The target was a Myb/SANT-like domain-containing protein from Salvia: MTIPPQTEFFYKGKWCSACDDALLDCLIMLKAERNVSTTEYPAWFLLNASDWIKNKASVIFSALELKDRIAMLRKRYYTFKAVIRLRGAYWNPETKAVVVPQESWDNILKMNSFAGSYFYQEEPIWARLACVFGFDDVKVEGEKDVVIISDNTVELHEDEIVVNAFVGG

The starting binder was a nanobody, numbered here sequentially along its chain: EVQLVESGGGLVQPGGSLRLSCTASGMTVSTASVGWYRQAPGNQRELAATILTDGTTEYADSVKGRFTISRDKNTVYLQMNSLKPEDTAVYYCHLFDFGNTEPPKSYWGQGTQVTVSS

All structures and all gains or losses in binding were computed predictions, and none was checked by experiment.

The first candidate, P103L in the binder's CDR3, came out ahead in the prediction and became the parent. Proline had only grazed target D25, whereas leucine packed against it. The closer contact may have helped, but so may freeing the loop from the backbone constraint of a proline.

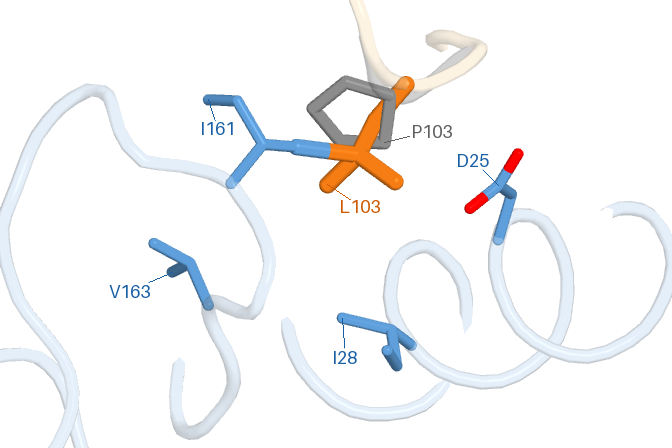
P103L near target D25, I28, I161 and V163, with the old binder laid onto the new pose, the old side chain gray, the new one orange and target residues blue. In every panel, a dashed line is a polar contact in that particular model; some don't hold up in repeat predictions, and the text doesn't count them.

With S33F in CDR1, predicted binding was greatly reduced. Serine had formed a hydrogen bond to target N48, and with phenylalanine the binder could not be placed reliably. The ring cannot make that bond and was probably too large for the space.

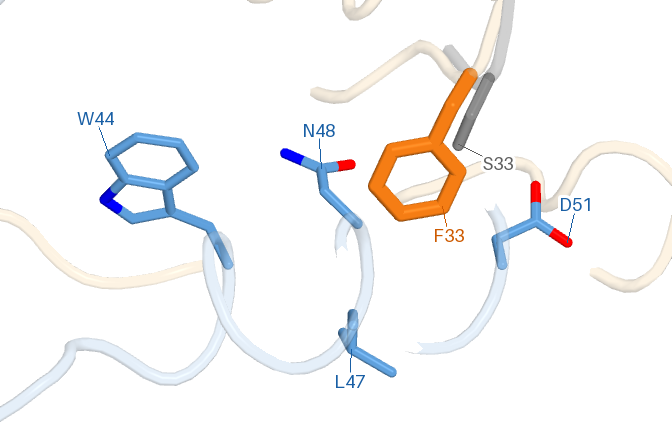
S33F with target W44, L47, N48 and D51.

P104L in CDR3 came out behind the parent in the prediction. Leucine met the same target residues as proline, D25, C26, M29 and W52, but the binder's neighbouring L103 lost its packing against D25. This suggested that P104 shaped the loop as well as covering the target surface.

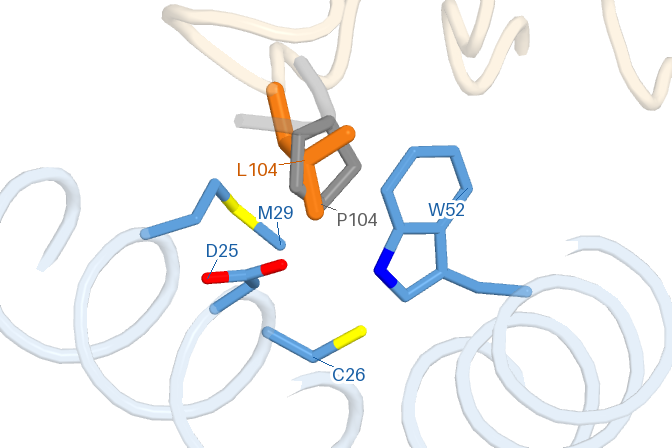
P104L with target D25, C26, M29 and W52.

The CDR3 replacement L103Q left predicted binding essentially unchanged, and leucine was retained. Glutamine only brushed target D25, I28 and W52. Elsewhere, binder T53 gained a hydrogen bond to target N55, while binder L47 lost contact with target L47. Close packing on D25 thus seemed dispensable, and the earlier gain may have owed more to removing proline.

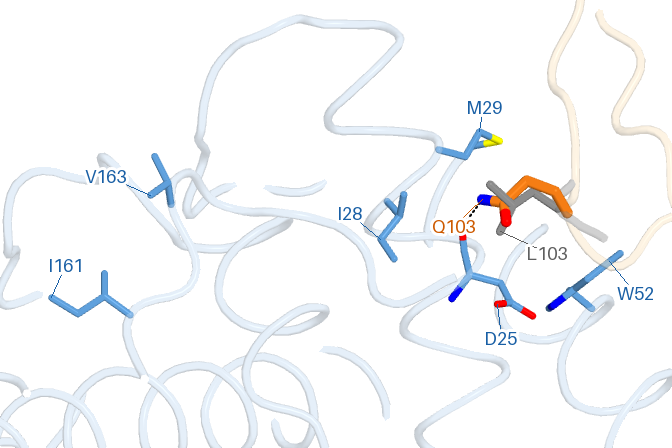
L103Q with target D25, I28, M29, W52, I161 and V163.

P104Y in CDR3 fell far behind in the prediction. Where proline had rested against target D25, C26, M29 and W52, tyrosine gave no dependable model of the complex. A site suited to a compact, rigid ring probably could not accept a long aromatic side chain.

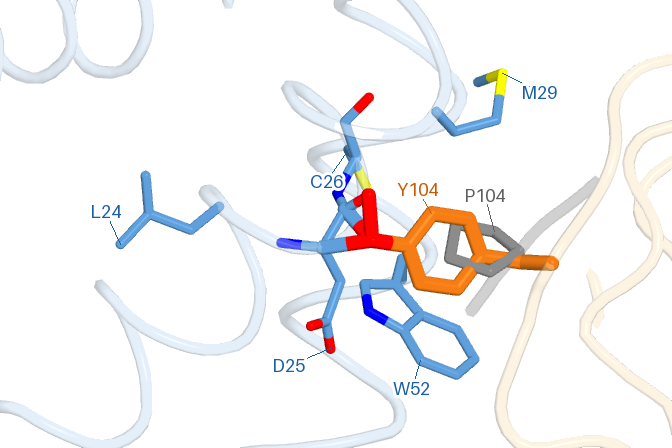
P104Y with target L24, D25, C26, M29 and W52.

S33L in CDR1 sharply reduced predicted binding. It removed the hydroxyl that had bonded to target N48, and the binder's position became uncertain. An aliphatic side chain therefore fared as an aromatic one had, though added bulk and lost polarity could not be separated as causes.

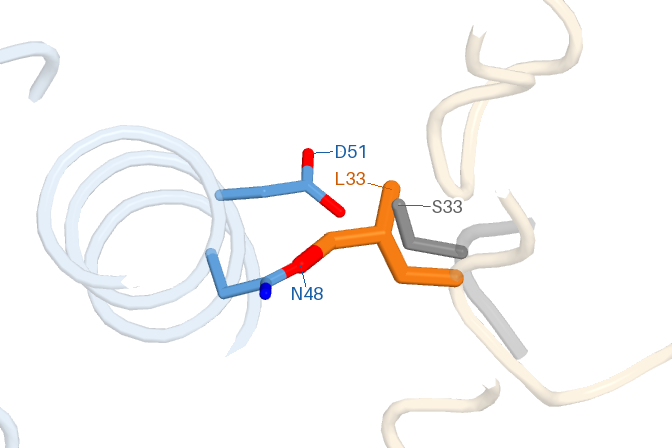
S33L with target N48 and D51.

The candidate carrying T50Y in CDR2 came out behind in the prediction. Tyrosine kept threonine's contact with target L47 and added both packing and a hydrogen bond at target N48. However, the binder's framework L47 parted from target L47, so the larger residue may have made its new contacts at the expense of the surrounding fit.

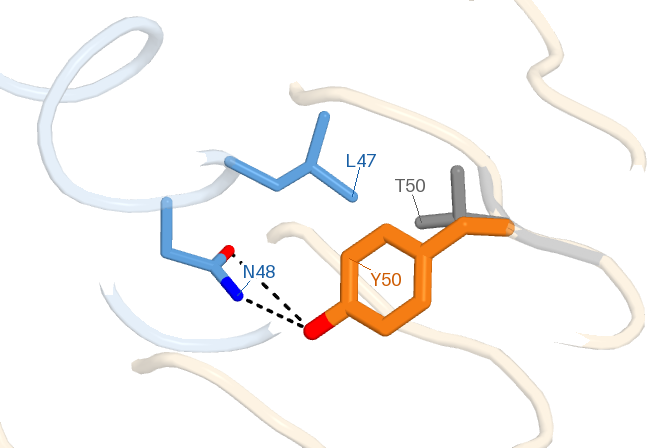
T50Y with target L47 and N48.

For F96Q in CDR3, predicted binding was much reduced. Phenylalanine had packed against target M29, W44 and N48, and no trustworthy arrangement emerged with glutamine. A polar amide was presumably a poor partner for the nonpolar surfaces of methionine and tryptophan.

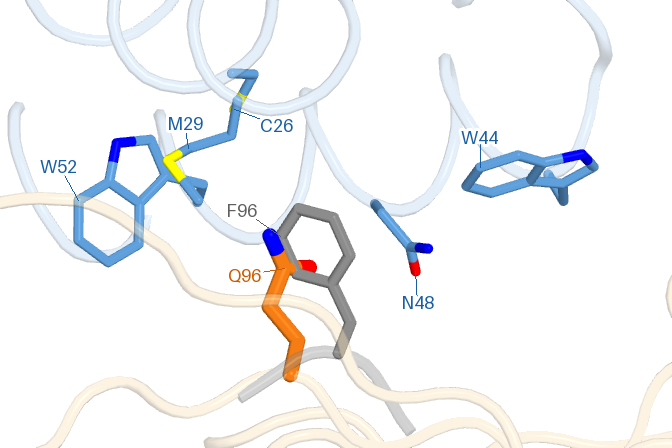
F96Q with target C26, M29, W44, N48 and W52.

F96V, at the same position, came out about level in the prediction, and the parent kept phenylalanine. Valine still reached target M29 and N48, though not W44. Binder F98 exchanged its contact with target N55 for one with N48, and binder T50 and L52 no longer packed against target L47. Set beside glutamine, this result implied that nonpolar character mattered more here than an aromatic ring.

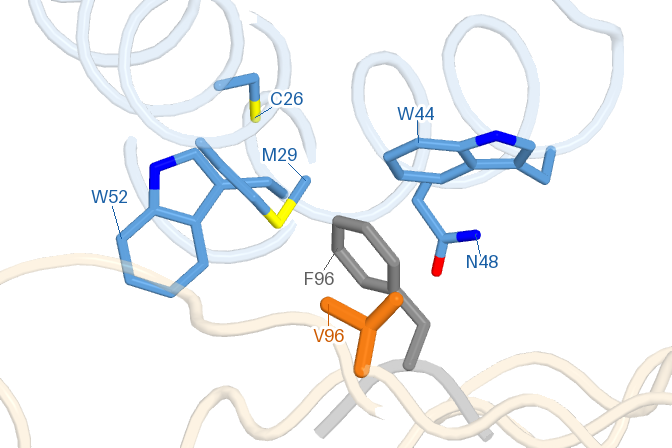
F96V with target C26, M29, W44, N48 and W52.

The prediction placed L52N, in CDR2, far behind the parent. Leucine had lain against target L47 and D51, whereas asparagine made only glancing contact with D51. The adjacent binder T53 also lost its packing and its backbone and side-chain hydrogen bonds to D51. Nonpolar packing by leucine therefore appeared to hold the loop where those bonds could form.

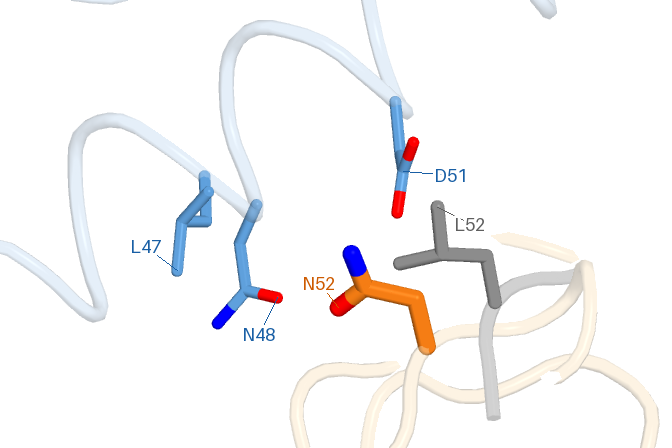
L52N with target L47, N48 and D51.

S106I in CDR3 reduced predicted binding. Serine had touched target W44 and made a backbone hydrogen bond to target E33; isoleucine packed against M29 and W44 without that bond. Binder H94 and F96 both lost contact with W44, although F96 gained target C26. The branched side chain may have crowded the residues gathered around the tryptophan.

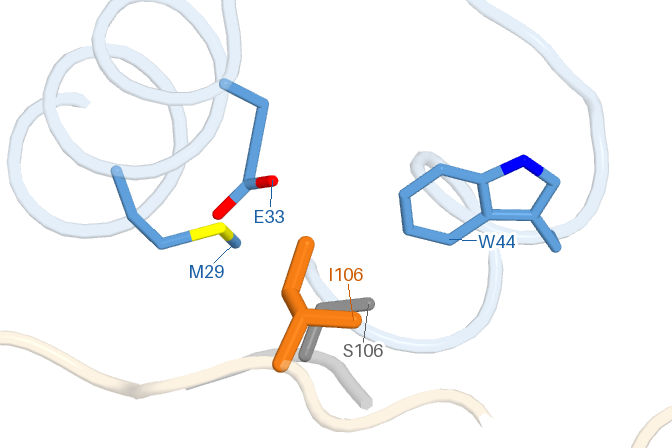
S106I with target M29, E33 and W44.

With T53Y in CDR2, predicted binding was improved, and this candidate became the parent. Tyrosine gave up threonine's side-chain hydrogen bond and packing at target D51, but preserved the backbone bond and reached target N55. Binder S33 meanwhile switched its hydrogen bond from target N48 to D51. The ring plausibly extended the interface along the target helix while serine supplied the aspartate with another partner.

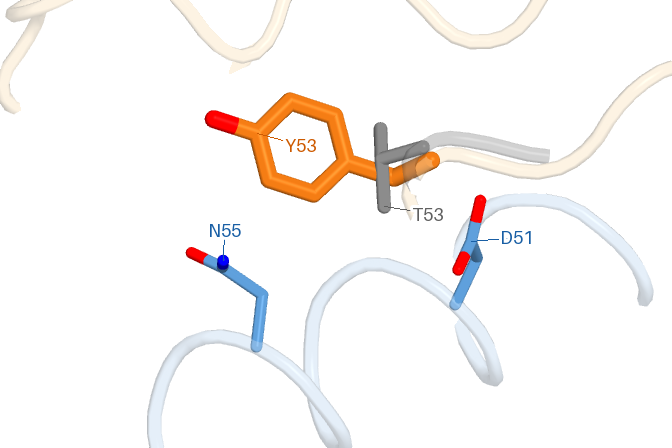
T53Y with target D51 and N55.

D54S, one residue further along CDR2, came out far behind in the prediction. Aspartate had formed a salt bridge with target K54. Serine instead bonded to target D51 through both backbone and side chain, and binder S33 returned from D51 to target N48. These neutral hydrogen bonds apparently could not make up for the lost charge pair.

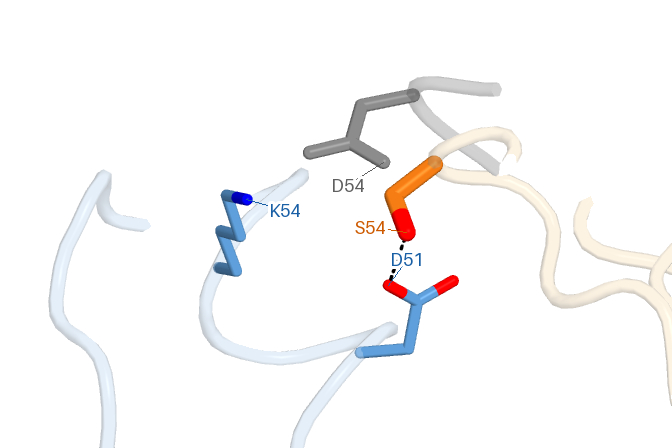
D54S with target D51 and K54.

F98H in CDR3 came out ahead in the prediction and was carried forward. Histidine retained phenylalanine's packing against target D51, W52 and N55 and added a hydrogen bond to N55. A flat ring bearing polar nitrogens probably suited this mixed surface, where a tryptophan lay beside an acid and an amide.

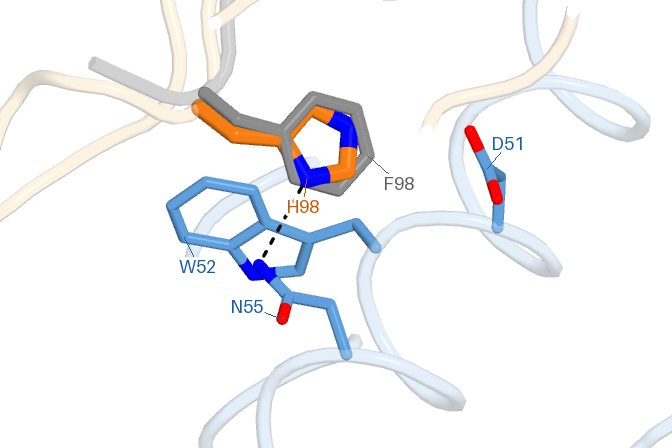
F98H with target D51, W52 and N55.

P104A in CDR3 reduced predicted binding relative to this new parent. Alanine kept contact with target C26, M29 and W52 but not D25, while binder F96 gained contact with C26. Since smaller and larger residues had both fallen behind, the likeliest explanation was a need for proline's particular shape and rigidity.

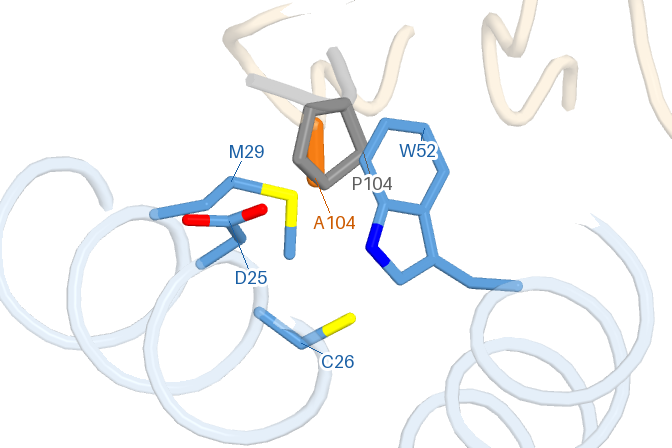
P104A with target D25, C26, M29 and W52.

The CDR3 replacement F96S left the candidate far behind in the prediction. Phenylalanine had by then been packing against target M29, W44, N48 and W52; serine touched W44 and hydrogen-bonded to N48, and the binder shifted. Binder L52 left target D51 for A43 and W44, binder Y37 traded packing on W44 for a hydrogen bond, and binder S33 lost its bond to D51. A nonpolar residue at position 96 seemed to help set the orientation of the whole binder.

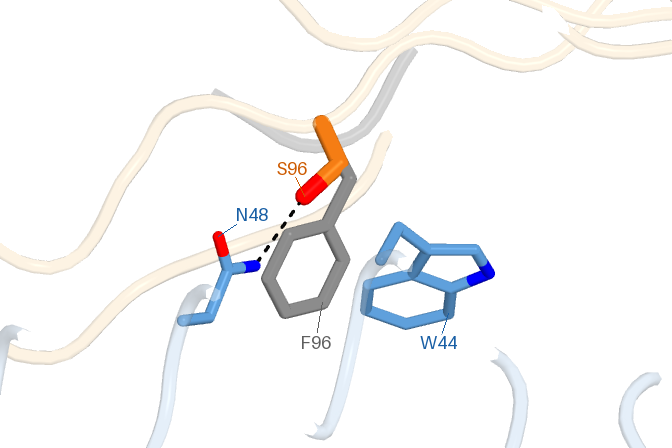
F96S with target W44 and N48, the old binder laid onto the new pose.

When S33L in CDR1 was tried again, now alongside binder Y53 and H98, predicted binding was greatly reduced. Leucine packed against target D51 where serine had hydrogen-bonded to it. Binder L52 lost its packing on D51, Y53 its backbone bond to D51, and F96 its contact with target W44. The extra bulk probably pushed these neighbours away from the target.

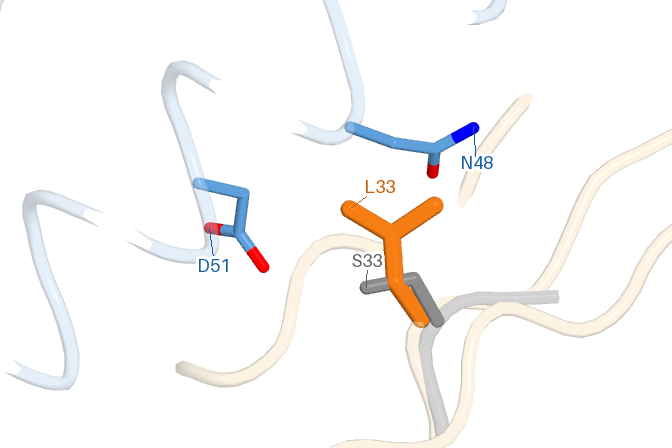
S33L in the later parent, with target N48 and D51.

L52D in CDR2 came out far behind in the prediction. Leucine's packing against target L47 and D51 gave way to a complex that could not be modelled with confidence. Like asparagine, aspartate removed a nonpolar surface, and its negative charge may also have repelled D51.

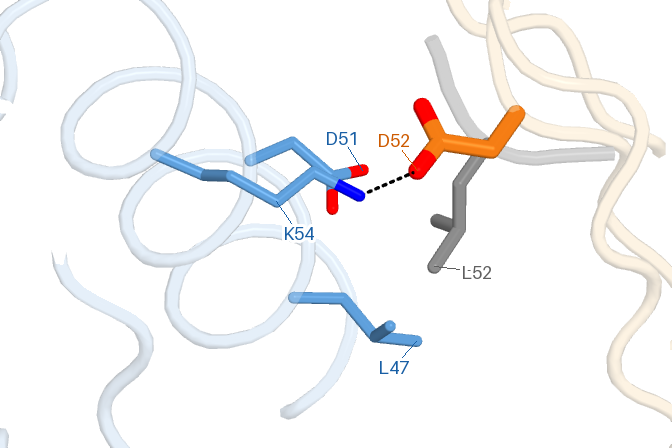
L52D with target L47, D51 and K54.

The best design overall carried T53Y/F98H/P103L and came out far ahead of the starting nanobody in the prediction, with a confidently modelled interface: EVQLVESGGGLVQPGGSLRLSCTASGMTVSTASVGWYRQAPGNQRELAATILYDGTTEYADSVKGRFTISRDKNTVYLQMNSLKPEDTAVYYCHLFDHGNTELPKSYWGQGTQVTVSS

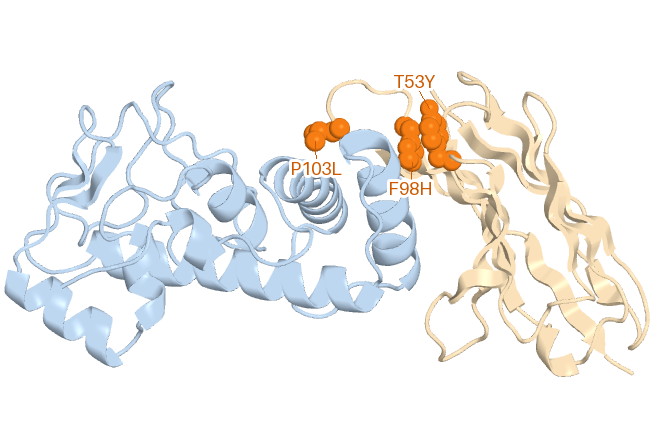
The whole final complex, with the target pale blue, the binder pale orange and the side chains of T53Y/F98H/P103L as orange spheres.

Taken together, the predictions favored a binder that covered the target's helical surface at M29, W44, L47 and W52 with well-fitted nonpolar groups. This meant phenylalanine or valine at binder position 96, leucine at 52 and proline at 104, with binder Y37, H94, S106 and W108 surrounding target W44. The polar part of the site was best met by a small hydrogen-bonding serine at binder position 33, an aspartate at 54 opposite target K54, and a backbone bond from position 53 to target D51. Near target N55, tyrosine at 53 and histidine at 98 were preferred, while at 103 leucine improved on proline and glutamine served about as well.

The predictions disfavored polar replacements at binder positions 52 and 96, removal of the charge at 54, exchange of the proline at 104, and added bulk at 33, 50 and 106. New contacts made by a larger side chain were a poor guide on their own, since they often came with losses among its neighbours.